Interviewer: What surface of the target does this binder cover?

Designer: A patch of loops and strands on an EndoU domain-containing protein from Enterobacterales, mixing arginines and lysines with threonines, prolines and aromatic residues. The structures and binding effects here are all computed, and would need experiments to confirm them.

Interviewer: The target sequence is: MCIRKPGKTIYPSTWPANKIVNVVGDIATSPDTTWYAQTGTGGLYTKAGRPSRWVAWETRNNVRVRVVYEPANGKVITAFPDAGLVPPTLKPVK

The starting 66-residue minibinder is: MRAEILEVEENDLGNILVFARLKGQEYDMSVDKKGNYYIFPSAGPAPSDRERRALIDAYEEWARAQ

The first mutant changes binder glutamate 7 and leucine 17 to glutamine. What do they touch?

Designer: Glu7, on the first strand, hydrogen-bonds to target Thr46 and forms a salt bridge with Arg50. Leu17, on the second, rests against target Gln38 and Thr39. The mutant comes out behind the start in the prediction. It has no reliable bound arrangement, so lost charge pairing is only a possible cause.

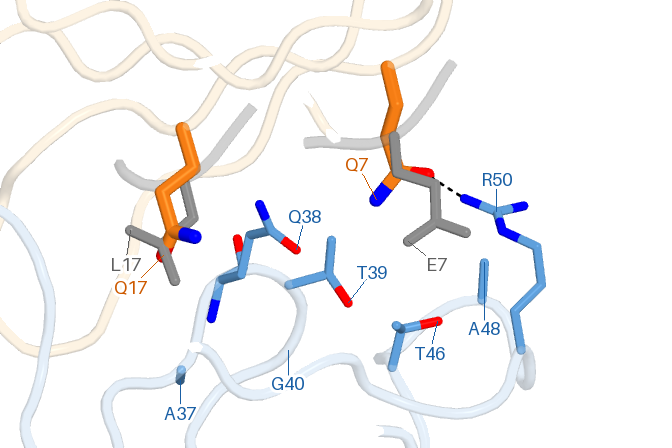
Leucine 17 and glutamate 7 to glutamine, near target Thr39 and Arg50, with old side chains gray, new ones orange and target residues blue. Here and below, any dashes link polar atoms that lie close in one sampled model; only those that persist from model to model count as bonds in the text.

Interviewer: What about leucine 13 to valine with phenylalanine 19 to aspartate?

Designer: Leu13, in a loop, touches target Lys91, and second-strand Phe19 lies against target Arg50. Computed binding goes down, and the binder's placement is uncertain. Both replacements offer less nonpolar surface to those long side chains, which may matter.

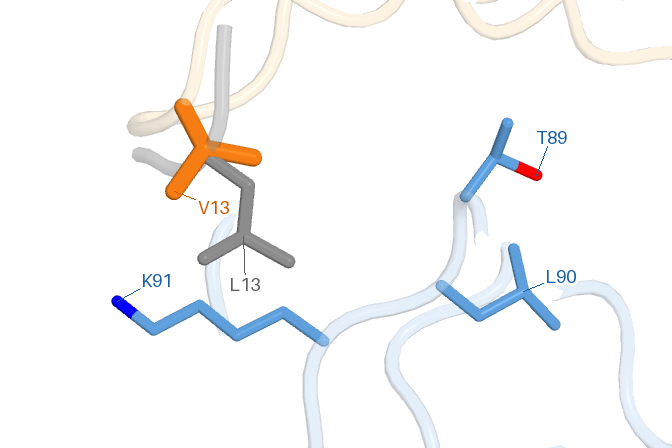
Leucine 13 to valine, beside target Lys91.

Interviewer: And asparagine 11 to glutamate with serine 30 to asparagine?

Designer: First-strand Asn11 and third-strand Ser30 both hydrogen-bond to target Thr89, Asn11 to its backbone. The predicted effect is negative. No dependable structure emerges, though glutamate could not donate a hydrogen bond as asparagine can.

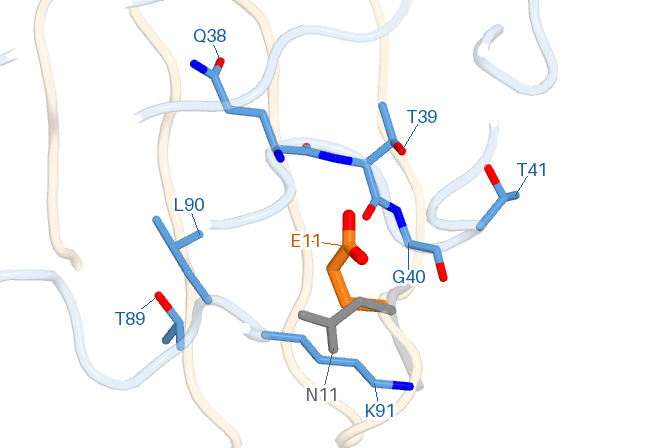
Asparagine 11 to glutamate, overlaid on the earlier design's pose near target Gly40 and Thr89.

Interviewer: Suppose asparagine 11 to glutamate comes with tyrosine 38 to phenylalanine.

Designer: Binder Tyr38, on the fourth strand, lies across target Pro87, Pro88 and Thr89. This mutant underperforms badly in silico, without settling into a clear position. Suspicion falls on the recurring Glu11, but it is not isolated.

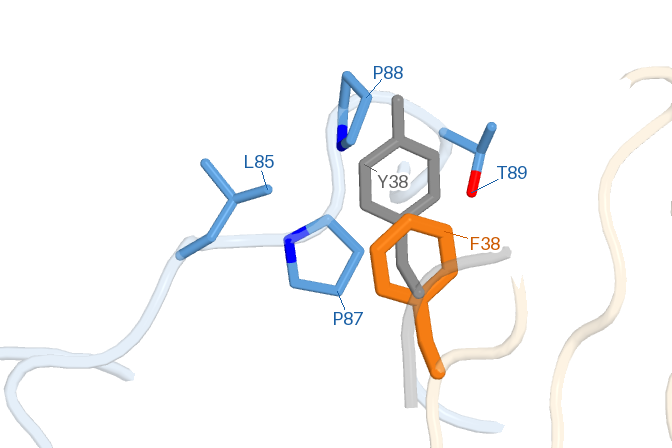
Tyrosine 38 to phenylalanine, by target Pro87 and Pro88.

Interviewer: How about leucine 17 to histidine and phenylalanine 19 to glutamate?

Designer: These strand neighbors cover target Gln38, Thr39 and Arg50. The pair is predicted to weaken binding. The new contacts are unresolved, but this face of the strand may prefer nonpolar side chains.

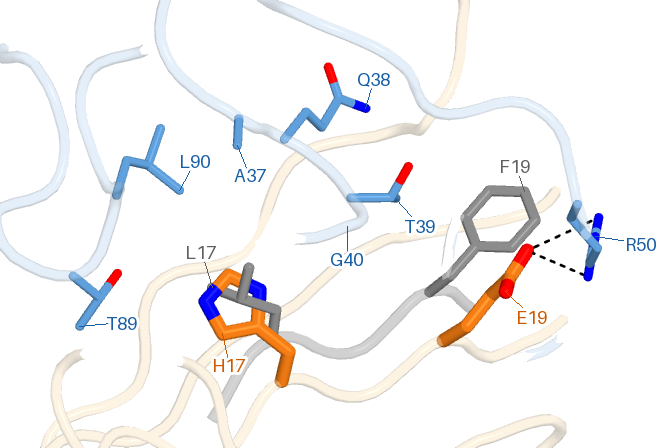
Leucine 17 to histidine and phenylalanine 19 to glutamate, near target Thr39 and Arg50.

Interviewer: What does tyrosine 38 to phenylalanine do alongside proline 45 to tyrosine?

Designer: Tyr38 covers the target's prolines, while Pro45, in a binder loop, touches target Phe80. Computed binding is about level, so the start remains the running best. Phe38 keeps the same partners, and Tyr45 only grazes target Gly7 and Lys8. The Tyr38 hydroxyl seems dispensable, adding to the suspicion of Glu11.

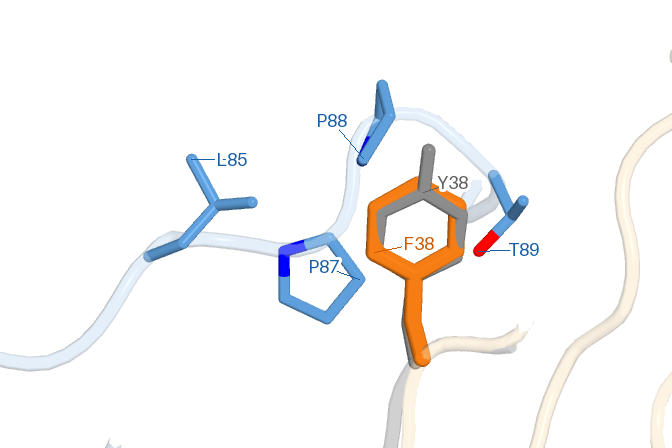
Tyrosine 38 to phenylalanine, with target Pro87, Pro88 and Thr89.

Interviewer: And leucine 6 to lysine with leucine 13 to phenylalanine?

Designer: First-strand Leu6 has no consistent partner, and Leu13 meets target Lys91. The prediction puts this mutant behind, with no trustworthy contacts to explain why.

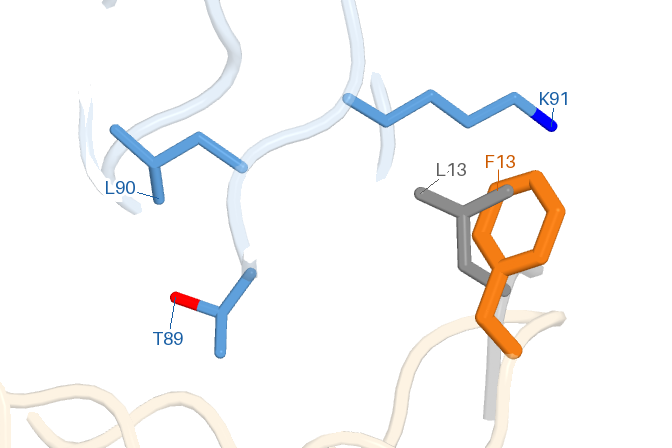
Leucine 13 to phenylalanine, near target Leu90 and Lys91.

Interviewer: Take valine 31 to alanine with serine 42 to asparagine.

Designer: Third-strand Val31 brushes target Thr89, and loop residue Ser42 hydrogen-bonds to target Arg53. The predicted effect is roughly neutral, and neither change is kept. Ala31 stays marginal, while Asn42 loses the hydrogen bond and merely skims the surface, suggesting that bond contributes little.

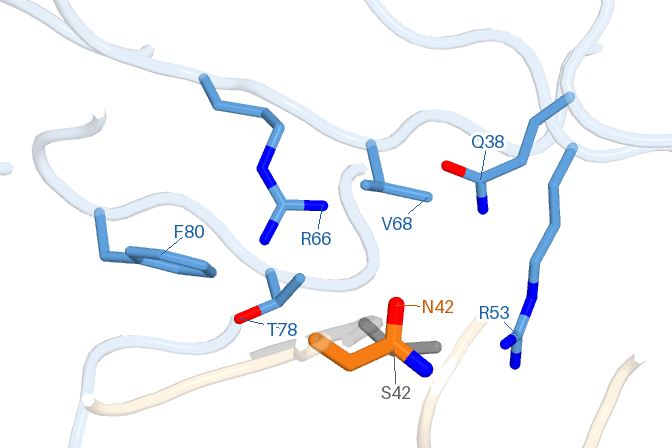
Serine 42 to asparagine, among target Arg53, Arg66 and Thr78.

Interviewer: What of leucine 6 to phenylalanine with leucine 17 to aspartate?

Designer: Only Leu17 has steady contacts, with target Gln38 and Thr39. Computed binding drops, and the docking is unclear. Another polar residue at 17 may be responsible, although it again has a companion change.

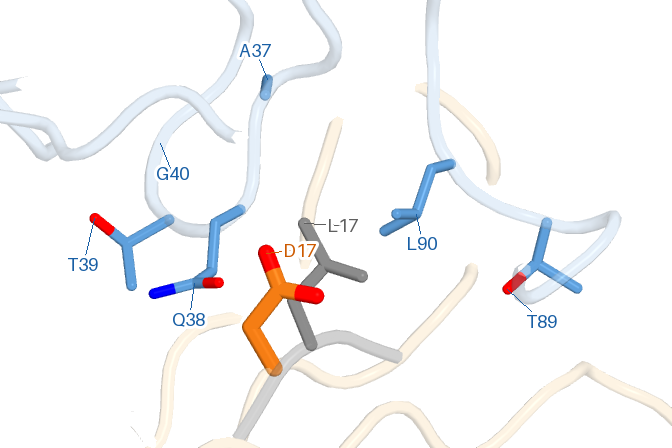
Leucine 17 to aspartate, opposite target Gln38 and Thr39.

Interviewer: And asparagine 11 to arginine with phenylalanine 40 to methionine?

Designer: Asn11 bonds to the backbone of target Thr89. Binder Phe40, on the fourth strand, nestles among target residues including Trp57, Arg66 and Pro87. The mutant underperforms in silico. Its geometry is uncertain, but flexible methionine might fill that site less well than a flat ring.

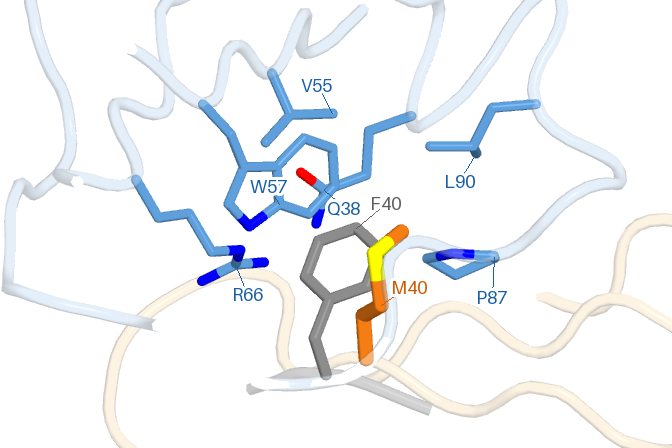
Phenylalanine 40 to methionine, among target Trp57, Arg66 and Pro87.

Interviewer: How does leucine 13 to phenylalanine fare with aspartate 32 to glycine?

Designer: Leu13 leans on target Lys91, while third-strand Asp32 hardly reaches target Thr89. The predicted effect is strongly negative, with no convincing placement. Glycine could loosen the strand, and the ring could fit poorly.

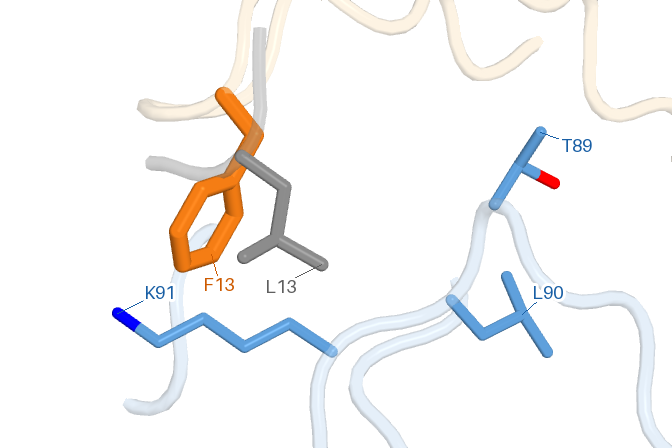
Leucine 13 to phenylalanine, beside target Thr89 through Lys91.

Interviewer: What about phenylalanine 19 to isoleucine with glycine 44 to tyrosine?

Designer: Phe19 lies against target Arg50, and the loop backbone at Gly44 hydrogen-bonds to target Arg66. This mutant comes out far ahead in the prediction and becomes the running best. Ile19 meets target Thr39, Tyr44 meets target Phe80, and binder Leu6 now reaches Arg50. Isoleucine suits strands and may seat this one better, but either change could be responsible.

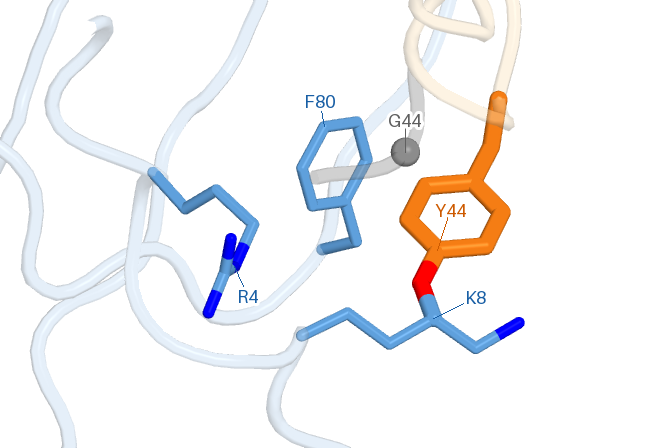
Glycine 44 to tyrosine, with target Arg4, Lys8 and Phe80.

Interviewer: On that background, what do glutamate 7 to glutamine and aspartate 28 to serine do?

Designer: Glu7 hydrogen-bonds to target Thr46 and touches Ala48 and Arg50. Third-strand Asp28 bonds to target Gln38 and pairs with Arg53. Computed binding goes down sharply. Gln7 makes only glancing contact, and Ser28 keeps Gln38 but loses the salt bridge. This basic surface probably favors the acids.

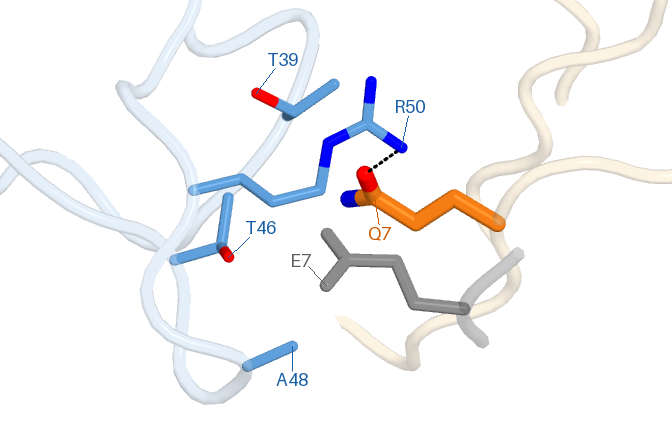
Glutamate 7 to glutamine, near target Thr46, Ala48 and Arg50.

Interviewer: And leucine 13 to valine with glutamate 26 to aspartate?

Designer: Leu13 touches target Lys91, and third-strand Glu26 forms salt bridges with target Arg50 and Arg53. The pair is predicted to weaken binding greatly. Neither replacement holds a steady contact. Each is a carbon shorter, so reach appears to matter even when chemistry is conserved.

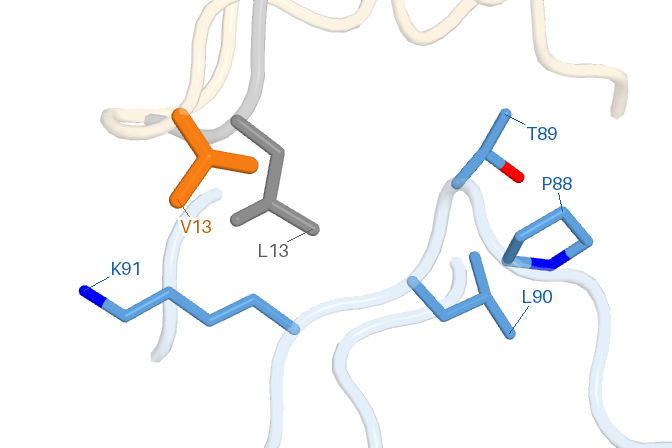
Leucine 13 to valine, alongside target Pro88 through Lys91.

Interviewer: Consider aspartate 32 to valine with phenylalanine 40 to arginine.

Designer: Asp32 skims target Thr89, and Phe40 here contacts target Gln38, Pro87 and Leu90. The mutant falls far behind in the prediction and cannot be placed reliably. A positive charge near target Arg66 is a plausible liability.

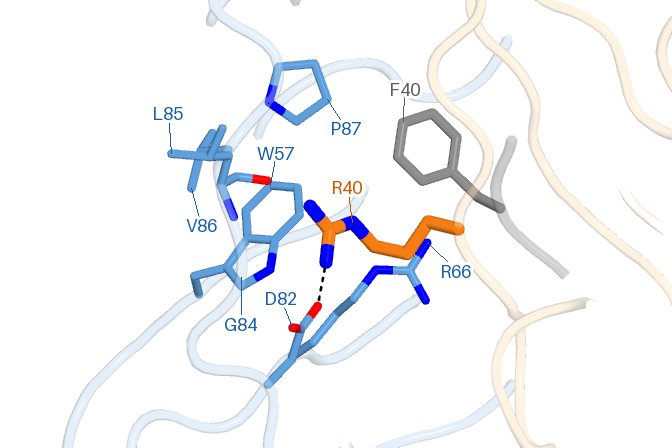
Phenylalanine 40 to arginine, near target Trp57, Arg66 and Pro87.

Interviewer: What if leucine 17 and serine 30 both change to asparagine?

Designer: Leu17 rests on target Thr39, and Ser30 hydrogen-bonds to target Thr89. The predicted effect is large and negative. Asn17 and Asn30 bond instead to the target backbone at Gly40 and Gln38, respectively. Those bonds apparently fail to repay the lost packing and serine bond, perhaps because burying amides strips them of water.

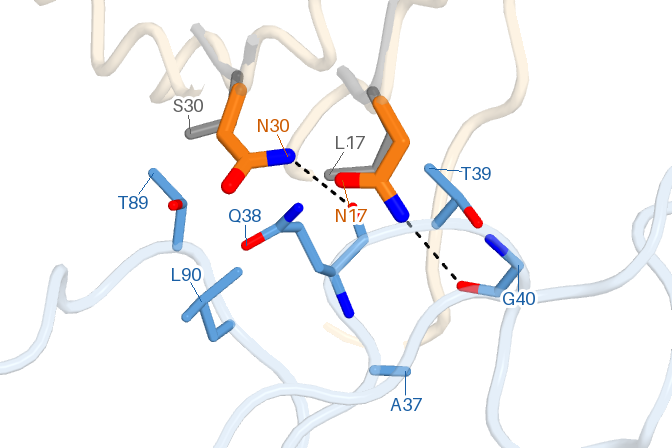
Leucine 17 and serine 30 to asparagine, with target Gln38, Gly40 and Thr89.

Interviewer: And leucine 13 to aspartate with aspartate 32 to histidine?

Designer: Leu13 sits against target Lys91, with Asp32 at the fringe of target Thr89. Computed binding falls steeply, leaving no credible bound structure. Offering the lysine an acid may not substitute for nonpolar contact, though His32 could share the blame.

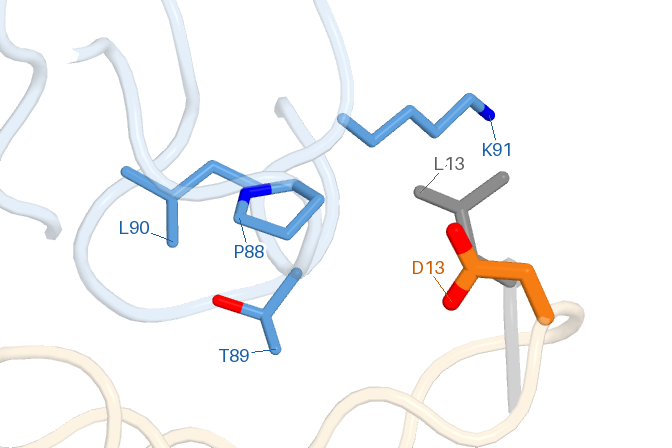
Leucine 13 to aspartate, overlaid on the earlier design's pose near target Lys91.

Interviewer: How about glutamate 7 to glutamine with aspartate 12 to glutamate?

Designer: Glu7 bonds to target Thr46, and loop residue Asp12 pairs with target Lys91. This mutant underperforms heavily in silico. Glu12 preserves the salt bridge, whereas Gln7 loses its hydrogen bond and binder Glu9 loses its bond to target Lys47. That makes position 7 the likelier cause.

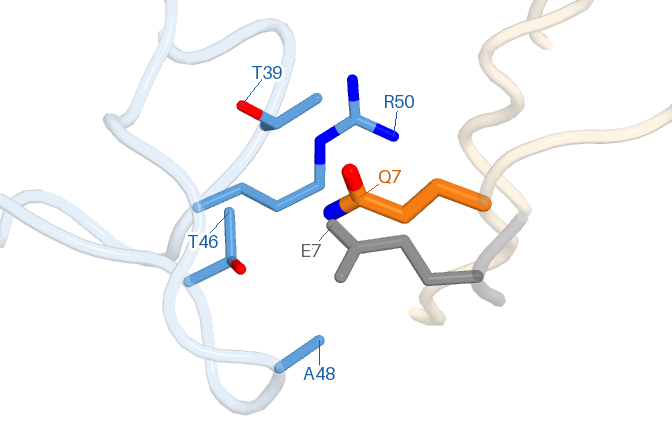
Glutamate 7 to glutamine, facing target Thr39, Thr46 and Arg50.

Interviewer: And serine 42 to valine with tyrosine 44 to glycine?

Designer: In the running best, Ser42 touches target Arg53 and Tyr44 touches target Phe80. The mutant outperforms it in silico, and both changes are kept. Val42 lies against Arg53, the Gly44 backbone hydrogen-bonds to target Lys8, and binder Phe40 regains target Arg66. Valine may suit the arginine's hydrocarbon stem while glycine lets the loop adjust.

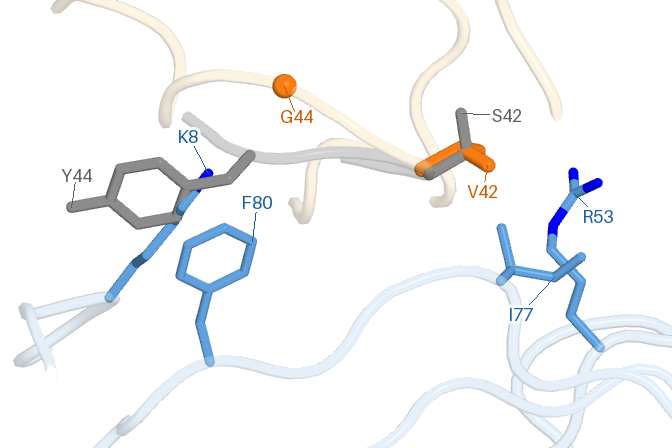
Serine 42 to valine and tyrosine 44 to glycine, near target Lys8, Arg53 and Phe80.

Interviewer: Which design is best overall?

Designer: That one, with this sequence: MRAEILEVEENDLGNILVIARLKGQEYDMSVDKKGNYYIFPVAGPAPSDRERRALIDAYEEWARAQ

It comes out far ahead of the start in the prediction, with a confidently modelled interface. It differs only by phenylalanine 19 to isoleucine and serine 42 to valine, so the gain does not require Tyr44.

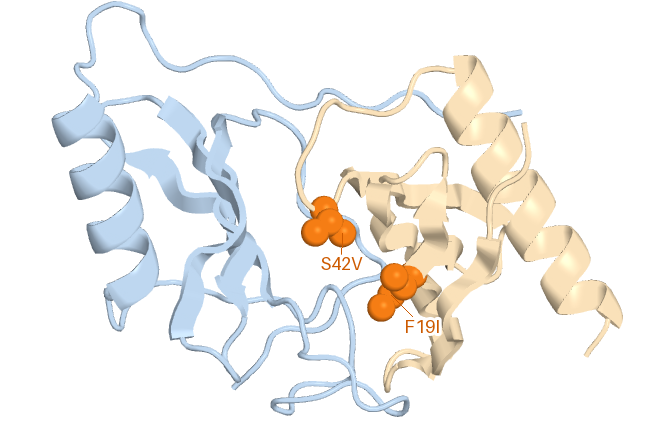
The whole final complex, with the target pale blue, the binder pale orange and the side chains that differ from the start as orange spheres.

Interviewer: So what does this target want from a binder?

Designer: The predictions favor acids that reach its basic residues: binder Glu7 at target Thr46 and Arg50, Glu26 and Asp28 at target Arg53, and Asp12 at target Lys91. They favor aliphatic side chains nearby, with Leu17 and Ile19 on target Thr39, Leu13 on target Lys91 and Val42 on target Arg53. Aromatic rings suit binder position 38, over the target's prolines, and position 40, by target Trp57 and Arg66. Small polar Asn11, Asn15 and Ser30 hold target Thr89.

Because the changes come in pairs, individual assignments remain inferences. Still, the predictions argue against neutralizing Glu7, shortening Glu26, charging position 11, enlarging Ser30, making 17 or 19 polar, or replacing Leu13 or Phe40.